An aspartate on a helix of fungal 6,7-dimethyl-8-ribityllumazine synthase marked the site addressed here, placing a negative charge about one turn from a nonpolar isoleucine. Its partner was a minibinder of 86 residues. All structures and effects on binding described below came from computational prediction, and none was measured in a laboratory.

Target sequence: MTDCTIKGVGASDAIYDGSDFKIAIVHARWNEQVIKALLDGTISSLCGFKVKRENIFIESVPGSYELPYITHLMADSHKYDAVISIGVLIKGSTMHFEYIADAVSQGLMQSQIATKTPVIFGVLTCLTEEQALQRAGLTPDGHNHGEDWGAAAVEMAAKRHLYLQ

Starting binder: HRRFPLDDEEFAREVEALAAALRAAQEADPGFFDELRRNFGILDPDTLERYLEIVRTGEYRDLSRSERRRILQRLRAMIGLYEYRQ

The two are predicted to dock like this:
């Protein structure tokens, strides 16, 4: 059997059942190939934890900079047990990469704390386009990180439910 | 929240049901399953046959609860993604 630590998420016998959870996904549209793969990985993982199709809600935004605003509105609506923010940033010839990555990271964390709704940080920050493909599982040696984000969403939803009773 | 099915009969029944759904999906859309193998690196036709063989021979009774849960999770992920994209 496989060693689950290789996939970036530790396995345990207390694996969560997501069949009662409502999960929102907010994804950027920039870099459609990578985004589609990450979204598919996330959805497949949610389904693997028994999250129902009718309980997966999807919204899109132009780019990663727009993720915190819509993510916050959805988290603050309290309609969802977790919100997954998906985006891709690839370092270019300008300094905007680092500033956008930092702003998005901080904005998403602030939303999670302020709303008490889990927000899963599904934003790839890559040095090259090839890294983005690899981290989306689009290369033979790659791993689709969207799978990890789906698993994390279900776990955090379960833990939130436990502590906010 | 209820845990994944882990007793012998429940597990075998679930694997067989999910495998039947996946076989039907593969016949309907072979290209999807080629894409799935590229994207996730996880399941090829031989992997599905391995899971069915484990059920047929009773070898699953030697699997841990964690291993059984992982098999079901992987099968559910694949058929769930296929159905979602329909």
């Amino acid at each position: 059997m496989t060693d689950c630590t290789i996939k970036g998420v530790g396995a345990s016998d207390a694996i969560y059942d997501g069949s009662d959870f409502k999960i929102a996904i907010v994804h950027a549209r920039w870099n459609e190939q990578v985004i589609k793969a990450l979204l598919d990985g996330t959805i497949s993982s949610l389904c693997g934890f028994k999250v129902k199709r009718e309980n997966i809600f999807i919204e899109s935004v132009p780019g990663s900079y727009e993720l915190p605003y819509i993510t916050h509105l959805m988290a603050d609506s309290h309609k969802y047990d977790a919100v997954i923010s998906i985006g891709v940033l690839i370092k270019g010839s300008t300094m905007h990469f680092e500033y956008i990555a930092d702003a998005v990271s901080q904005g998403l964390m602030q939303s999670q704390i302020a709303t008490k709704t889990p927000v899963i940080f599904g934003v790839l920050t890559c040095l090259t386009e090839e890294q983005a493909l690899q981290r989306a599982g689009l290369t033979p040696d790659g791993h689709n990180h969207g799978e990890d984000w789906g698993a994390a969403a279900v776990e955090m939803a379960a833990k939130r439910h436990l502590y906010l009773q | 929240h209820r845990r994944f099915p882990l007793d012998d009969e429940e597990f075998a029944r679930e694997v067989e049901a999910l495998a039947a759904a996946l076989r039907a999906a593969q016949e309907a859309d072979p290209g999807f399953f080629d894409e799935l193998r590229r994207n996730f690196g996880i399941l090829d036709p031989d992997t599905l046959e391995r899971y069915l063989e484990i059920v047929r021979t009773g070898e699953y009774r030697d699997l841990s609860r964690s291993e059984r849960r992982r098999i079901l999770q992987r099968l559910r992920a694949m058929i769930g993604l296929y159905e979602y994209r329909q």

The binder's fourth helix lay along the target from that aspartate, Asp40, past Ile43 and Ser44 to Phe49. Each design was compared with the parent sequence, meaning the best one found up to that point.

## Design 1: R3Y and Y84F

Binder Arg3, in the N-terminal loop, had grazed target Asp13, while Tyr84, in the fourth helix, had rested against target Ile43, Arg53 and Ile58. In the R3Y/Y84F mutant, predicted binding was enhanced, and both changes were carried forward.

Tyr3 lay against target Ile15, and Phe84 added target Ile56 to the earlier contacts. Losing a hydroxyl plausibly suited this isoleucine-rich patch, although either change could have supplied the gain.

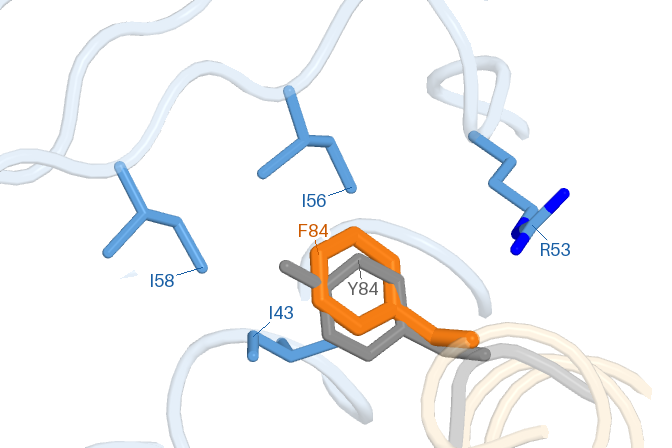
Y84F beside target Ile43, Arg53, Ile56 and Ile58, with the old side chain gray, the new one orange and target residues blue. These views use one predicted model apiece and draw its polar contacts as dashes; the text counts only contacts that most of the models share.

## Design 2: L81K and R85K

On the binder's fourth helix, Leu81 had covered target Asp40, Ile43 and Ser44, and Arg85 had formed a salt bridge with Asp40 close to target Lys36. The prediction for L81K/R85K was strongly affinity-reducing.

No reliable bound arrangement emerged. Burying a charge where leucine had met Ile43 was a likely cost, but the two lysines were not tested separately.

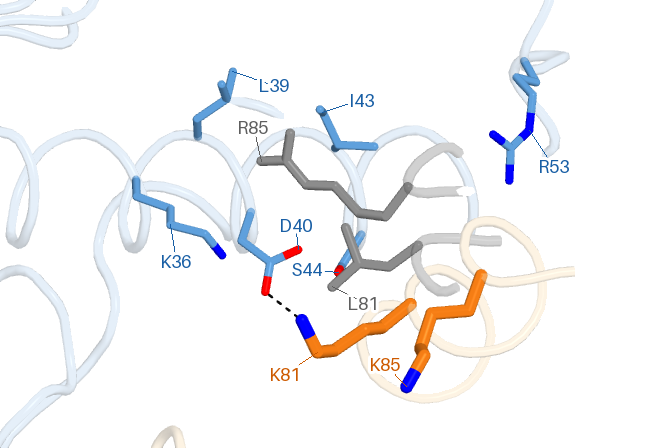
L81K and R85K with target Lys36, Asp40, Ile43 and Ser44.

## Design 3: E35S and R76Y

Binder Glu35, in the second helix, had paired with target Lys36. Arg76, in the fourth, had touched target Gly48 and the similarly charged Lys50. E35S/R76Y merited a look because it hardly moved predicted binding, and the parent sequence stayed.

Ser35 made no lasting contact, while Tyr76 kept both of the arginine's neighbors. Relief of repulsion may have offset lost ion pairing, or neither mattered much.

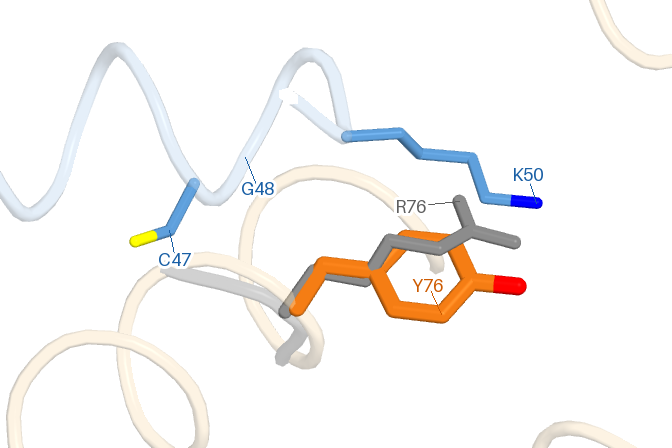
R76Y with target Cys47, Gly48 and Lys50.

## Design 4: R2L and I42L

Both positions lay in binder loops, where Arg2 had brushed target Asp17 and Ile42 had rested on target Asp40 and Gly41. The R2L/I42L mutant was expected to bind more avidly than the parent sequence, which it replaced.

Leu2 met target Tyr16, Leu42 met target Glu147, and binder Asn39 gained contact with target Leu138. Leucine against an aromatic ring offered a reasonable explanation, though its contribution was not isolated.

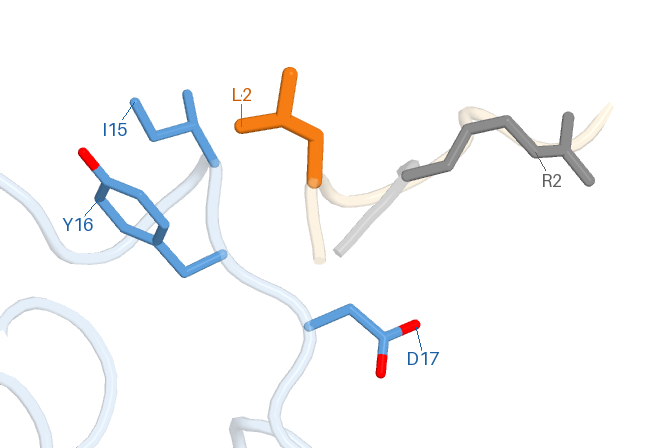
R2L with target Ile15, Tyr16 and Asp17.

## Design 5: F40Y and F84Q

Binder Phe40, in the loop after the second helix, had touched target Asp40, Gly41 and Asn144. Phe84 had occupied the target's isoleucine patch. In the F40Y/F84Q mutant, computed binding was greatly diminished.

The binder could not be placed with confidence. Glutamine probably made a poor substitute for a flat, nonpolar ring among isoleucines, although the tyrosine might also have contributed.

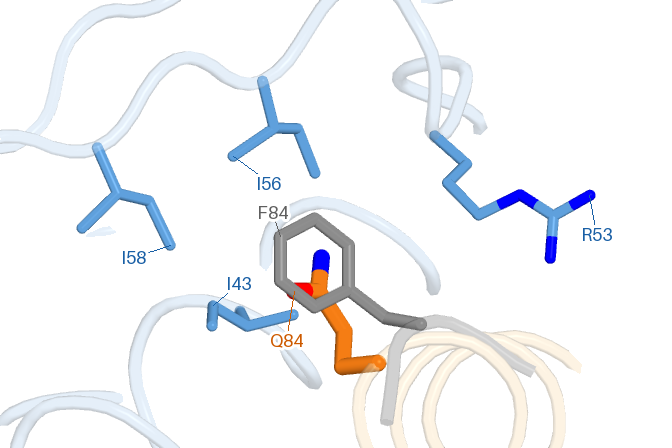
F84Q, overlaid on the parent's pose, with target Ile43, Arg53, Ile56 and Ile58.

## Design 6: Q73M and A77Y

Along the binder's fourth helix, Gln73 had lain over target Gly48 and Phe49, and Ala77 against target Ser44. Q73M/A77Y was computed to be affinity-reducing and was set aside.

Met73 added target Ile15, and Tyr77 spread onto target Ser45, Gly48, Phe49 and Glu147. However, binder Phe84 lost target Ile58, and binder Arg76 lost its packing against target Lys50. A bulky ring between the helices may have gained local contacts by disturbing the fit elsewhere.

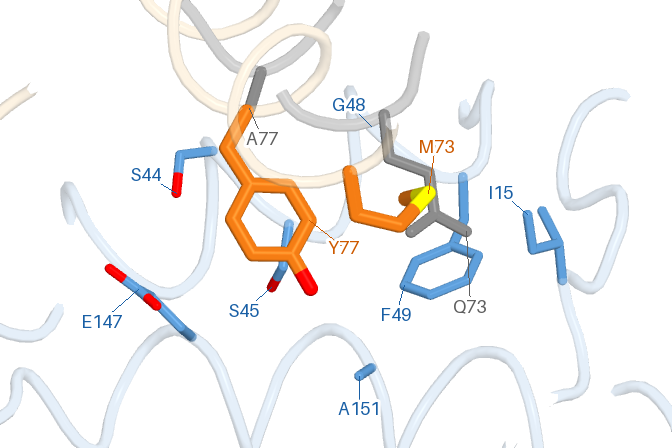
A77Y and Q73M with target Ile15, Ser44, Ser45, Gly48, Phe49 and Glu147.

## Design 7: A77E and F84L

Binder Ala77 had faced target Ser44, and Phe84 had spanned the target's three isoleucines and Arg53. A77E/F84L was instructive because it severely impaired predicted binding.

There was no dependable complex to inspect. Glutamate may have brought too much bulk and charge to a close contact, and leucine may have covered the patch less fully than phenylalanine.

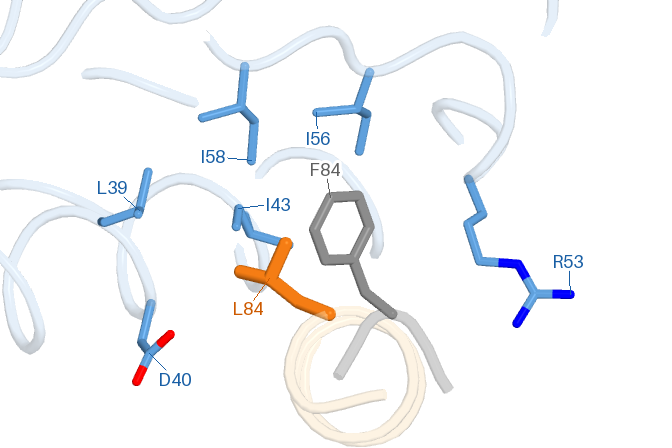
F84L, overlaid on the parent's pose, with target Ile43, Arg53, Ile56 and Ile58.

## Design 8: F40T and G80M

Binder Phe40 had contacted target Asp40, Gly41 and Asn144, whereas Gly80, in the fourth helix, had only skimmed target Cys47. The F40T/G80M mutant was expected to bind far less avidly than the parent sequence.

Its position on the target was left uncertain. Glycine can let helices approach closely, so methionine might have obstructed the fit, but loss of the loop's ring confounded that reading.

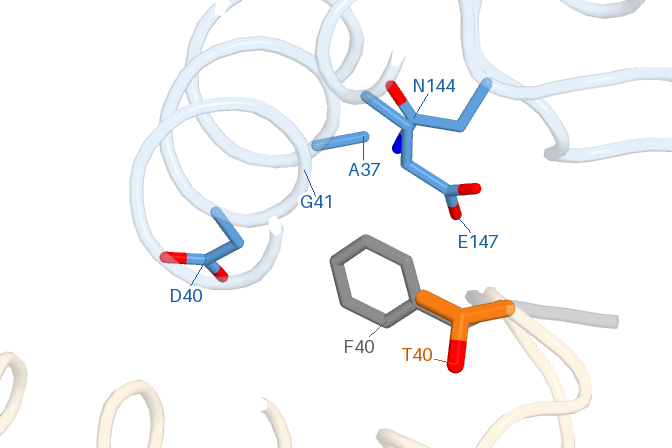
F40T, overlaid on the parent's pose, with target Asp40, Gly41 and Asn144.

## Design 9: Q73L and G80A

Binder Gln73 had rested on target Gly48 and Phe49, two helical turns from Gly80 and its faint contact with target Cys47. In the Q73L/G80A mutant, modelled binding was sharply diminished.

Again no trustworthy arrangement appeared. Both replacements of Gly80 had now accompanied large losses, suggesting that even a methyl group was too much there, though neither was made alone.

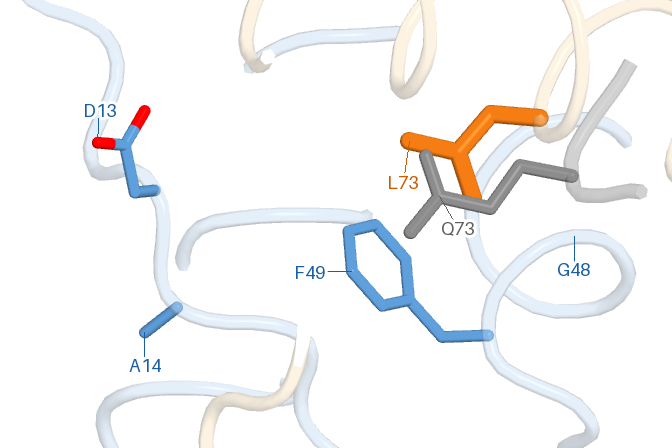
Q73L with target Asp13, Ala14, Gly48 and Phe49.

## Design 10: H1F and L42M

At the binder's N terminus, His1 had touched target Phe21 and His161 and shared a backbone hydrogen bond with target Asp17. Binder Leu42 had contacted target Glu147. The prediction for H1F/L42M was affinity-neutral, and neither change was kept.

Phe1 retained the histidine's contacts and added target Ala158 and Leu162, while Met42 lay on target Asp40 and Gly41. The contacts did not explain why the extra nonpolar packing brought no benefit.

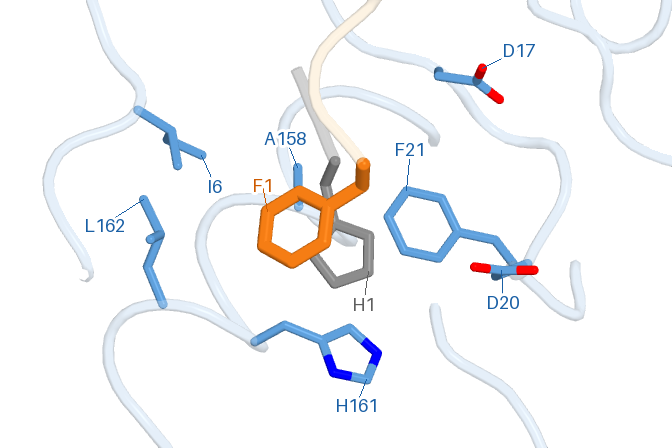
H1F with target Asp17, Phe21, Ala158, His161 and Leu162.

## Design 11: Y3F and F40Y

Binder Tyr3 had engaged target Ile15 through packing and a backbone hydrogen bond, and Phe40 had lain by target Asp40, Gly41 and Asn144. Y3F/F40Y deserved attention because it left predicted binding about level. The parent sequence stood.

Phe3 preserved both interactions, so the hydroxyl seemed dispensable. Tyr40 moved to target Leu138, Thr139 and Pro140, bonding backbone to backbone with Gly137. This tolerance pointed to F84Q as the likelier liability in design 5.

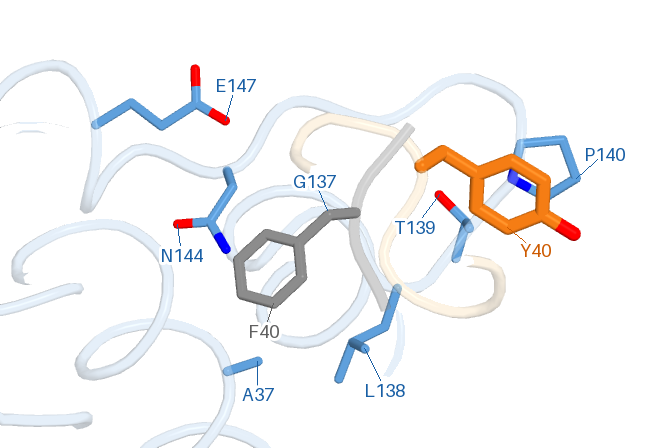
F40Y with target Gly137, Leu138, Thr139 and Pro140.

## Design 12: L2R and F40V

Binder Leu2 had leaned on target Tyr16, and Phe40 on target Asp40, Gly41 and Asn144. The L2R/F40V mutant was expected to bind much as the parent sequence did, and was not adopted.

Arg2 only brushed target Ala14, Ile15 and Asp17, and Val40 scarcely reached target Asn144 and Glu147. Apparently neither old side chain was essential, which weakened the case for Leu2 in design 4 and cast more suspicion on G80M in design 8.

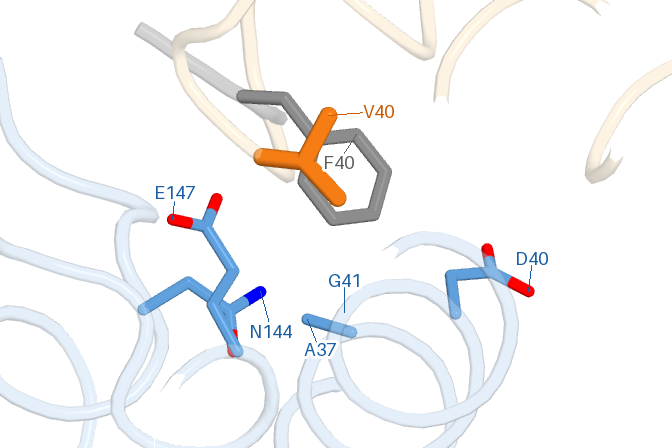
F40V with target Asp40, Gly41, Asn144 and Glu147.

## Design 13: H1D and A77Q

Binder His1 had engaged target Asp17, Phe21 and His161, while Ala77 had sat against target Ser44. In the H1D/A77Q mutant, predicted binding was diminished.

Asp1 kept only a glancing contact with Asp17, and Gln77 reached target Ser44 and Ser45. The binder shifted, and its Tyr3 lost the backbone bond to target Ile15. Repulsion between the aspartates or crowding at position 77 could have been responsible.

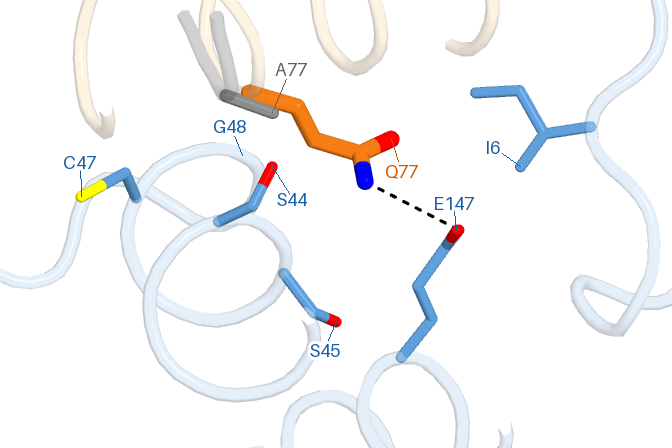
A77Q with target Ser44, Ser45, Cys47 and Gly48.

## Design 14: F40Y and L81W

Binder Phe40 and Leu81 had both touched target Asp40, with the leucine also covering target Ile43 and Ser44. F40Y/L81W was computed to be strongly affinity-reducing.

Tyr40 formed hydrogen bonds with target Lys36 and Asp40, but Trp81 lacked the Ile43 contact, and binder Glu35 and Arg85 lost their salt bridges. Since F40Y had been tolerated in design 11, an oversized tryptophan was the more probable cause.

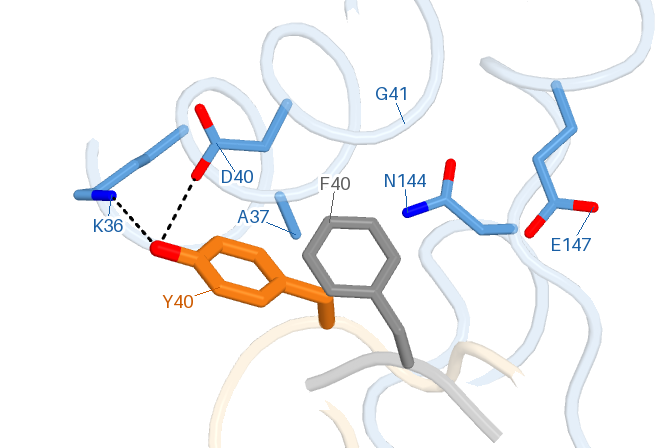
F40Y with target Lys36, Asp40 and Asn144.

## Design 15: R38K and R85Y

Binder Arg38, in the second helix, had grazed target Gly137 and Leu138. Arg85 had paired with target Asp40 beside the positive target Lys36. R38K/R85Y was worth a look because it improved predicted binding, and it became the parent sequence.

Lys38 remained marginal, whereas Tyr85 lay against Asp40 and formed a hydrogen bond with it. Binder Phe40 moved onto the target loop at Gly137 to Thr139. Tyrosine plausibly satisfied the aspartate without repelling Lys36, although the two changes were not separated.

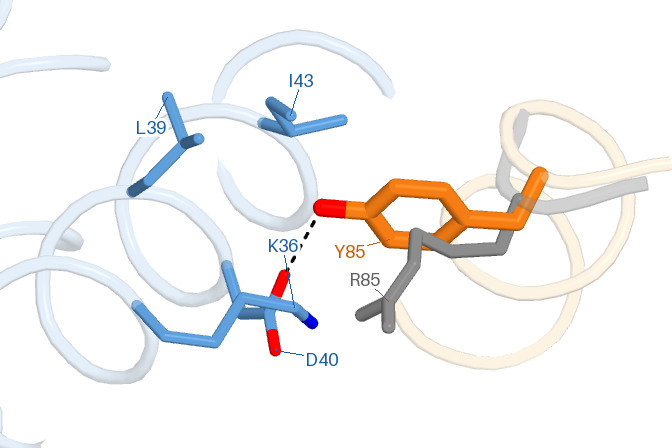
R85Y with target Lys36, Leu39, Asp40 and Ile43.

## Design 16: N39R and A77G

The binder's loop residue Asn39 had made hydrogen bonds to target Asn144 and the backbone of target Ala136. Ala77 had both packed against and hydrogen-bonded to target Ser44. The N39R/A77G mutant was expected to bind less avidly than the parent sequence.

Arg39 merely brushed target Lys36, and binder Phe40 lost its bond to target Gly137. Gly77 kept its hydrogen bond but lost the packing. A loosened loop, a missing methyl group or both may have accounted for the decline.

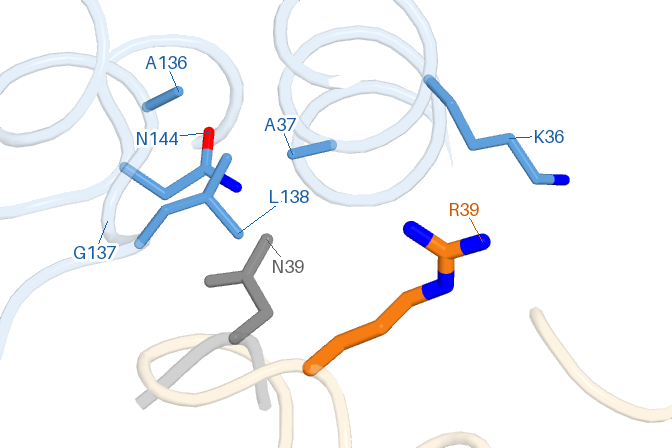
N39R with target Lys36, Ala136, Gly137 and Asn144.

## Design 17: L22I and F40S

Binder Leu22, in the first helix, had made no persistent target contact, while Phe40 had lain along target Gly137 to Pro140. In the L22I/F40S mutant, predicted binding was preserved, and the parent sequence remained.

Ile22 likewise stayed out of the interface. Ser40 touched target Ala37 and found hydrogen bonds with target Asp40 and Asn144, which may have compensated for the missing ring.

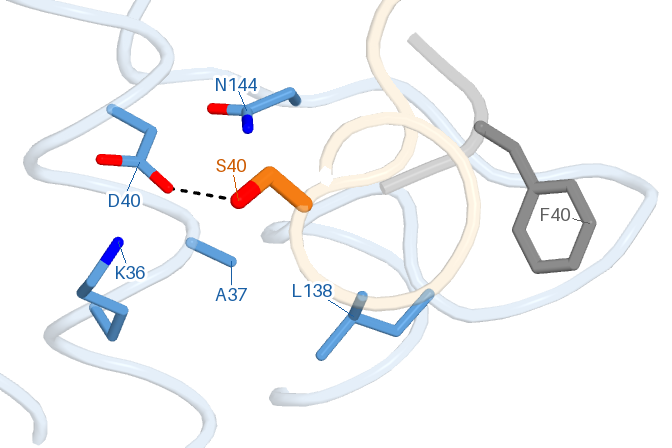
F40S, with the parent overlaid on the new pose, beside target Ala37, Asp40 and Asn144.

## What the predictions favored

Design 15 was the best overall, with far better predicted binding than the start and a confidently modelled interface. It carried R2L, R3Y, R38K, I42L, Y84F and R85Y.

Final binder: HLYFPLDDEEFAREVEALAAALRAAQEADPGFFDELRKNFGLLDPDTLERYLEIVRTGEYRDLSRSERRRILQRLRAMIGLYEFYQ

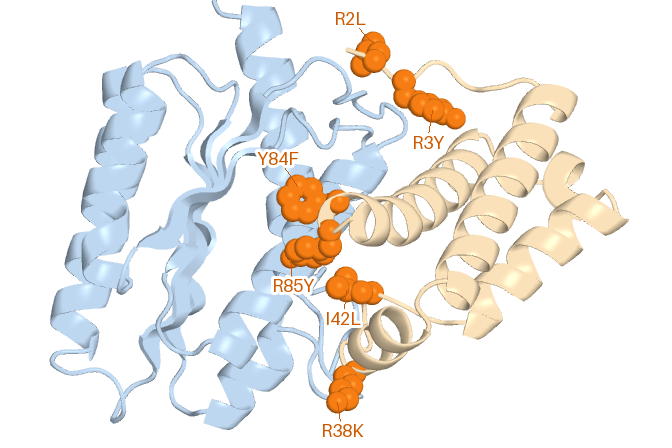
The final complex, with the target pale blue, the binder pale orange and side chains that differ from the start as orange spheres.

Because changes came in pairs, preferences at single positions remained inferences. At the edges of the interface, the predictions favored a binder N terminus that made backbone bonds to target Ile15 and Asp17, with rings at positions 1 and 3. They also favored keeping binder Asn39 bonded to target Ala136 and Asn144. Binder position 40 accepted aromatic, branched and small polar side chains.

The binder's fourth helix appeared to carry the interface. There the predictions favored alanine at 77 against target Ser44, glycine at 80 near target Cys47, leucine at 81 on target Ile43, phenylalanine at 84 in the isoleucine patch, and tyrosine at 85 as a neutral hydrogen-bonding partner for target Asp40. Designs that replaced Gln73 or Ala77, added a side chain at 80, put charge or extra bulk at 81, or removed the ring at 84 were all predicted to bind less well.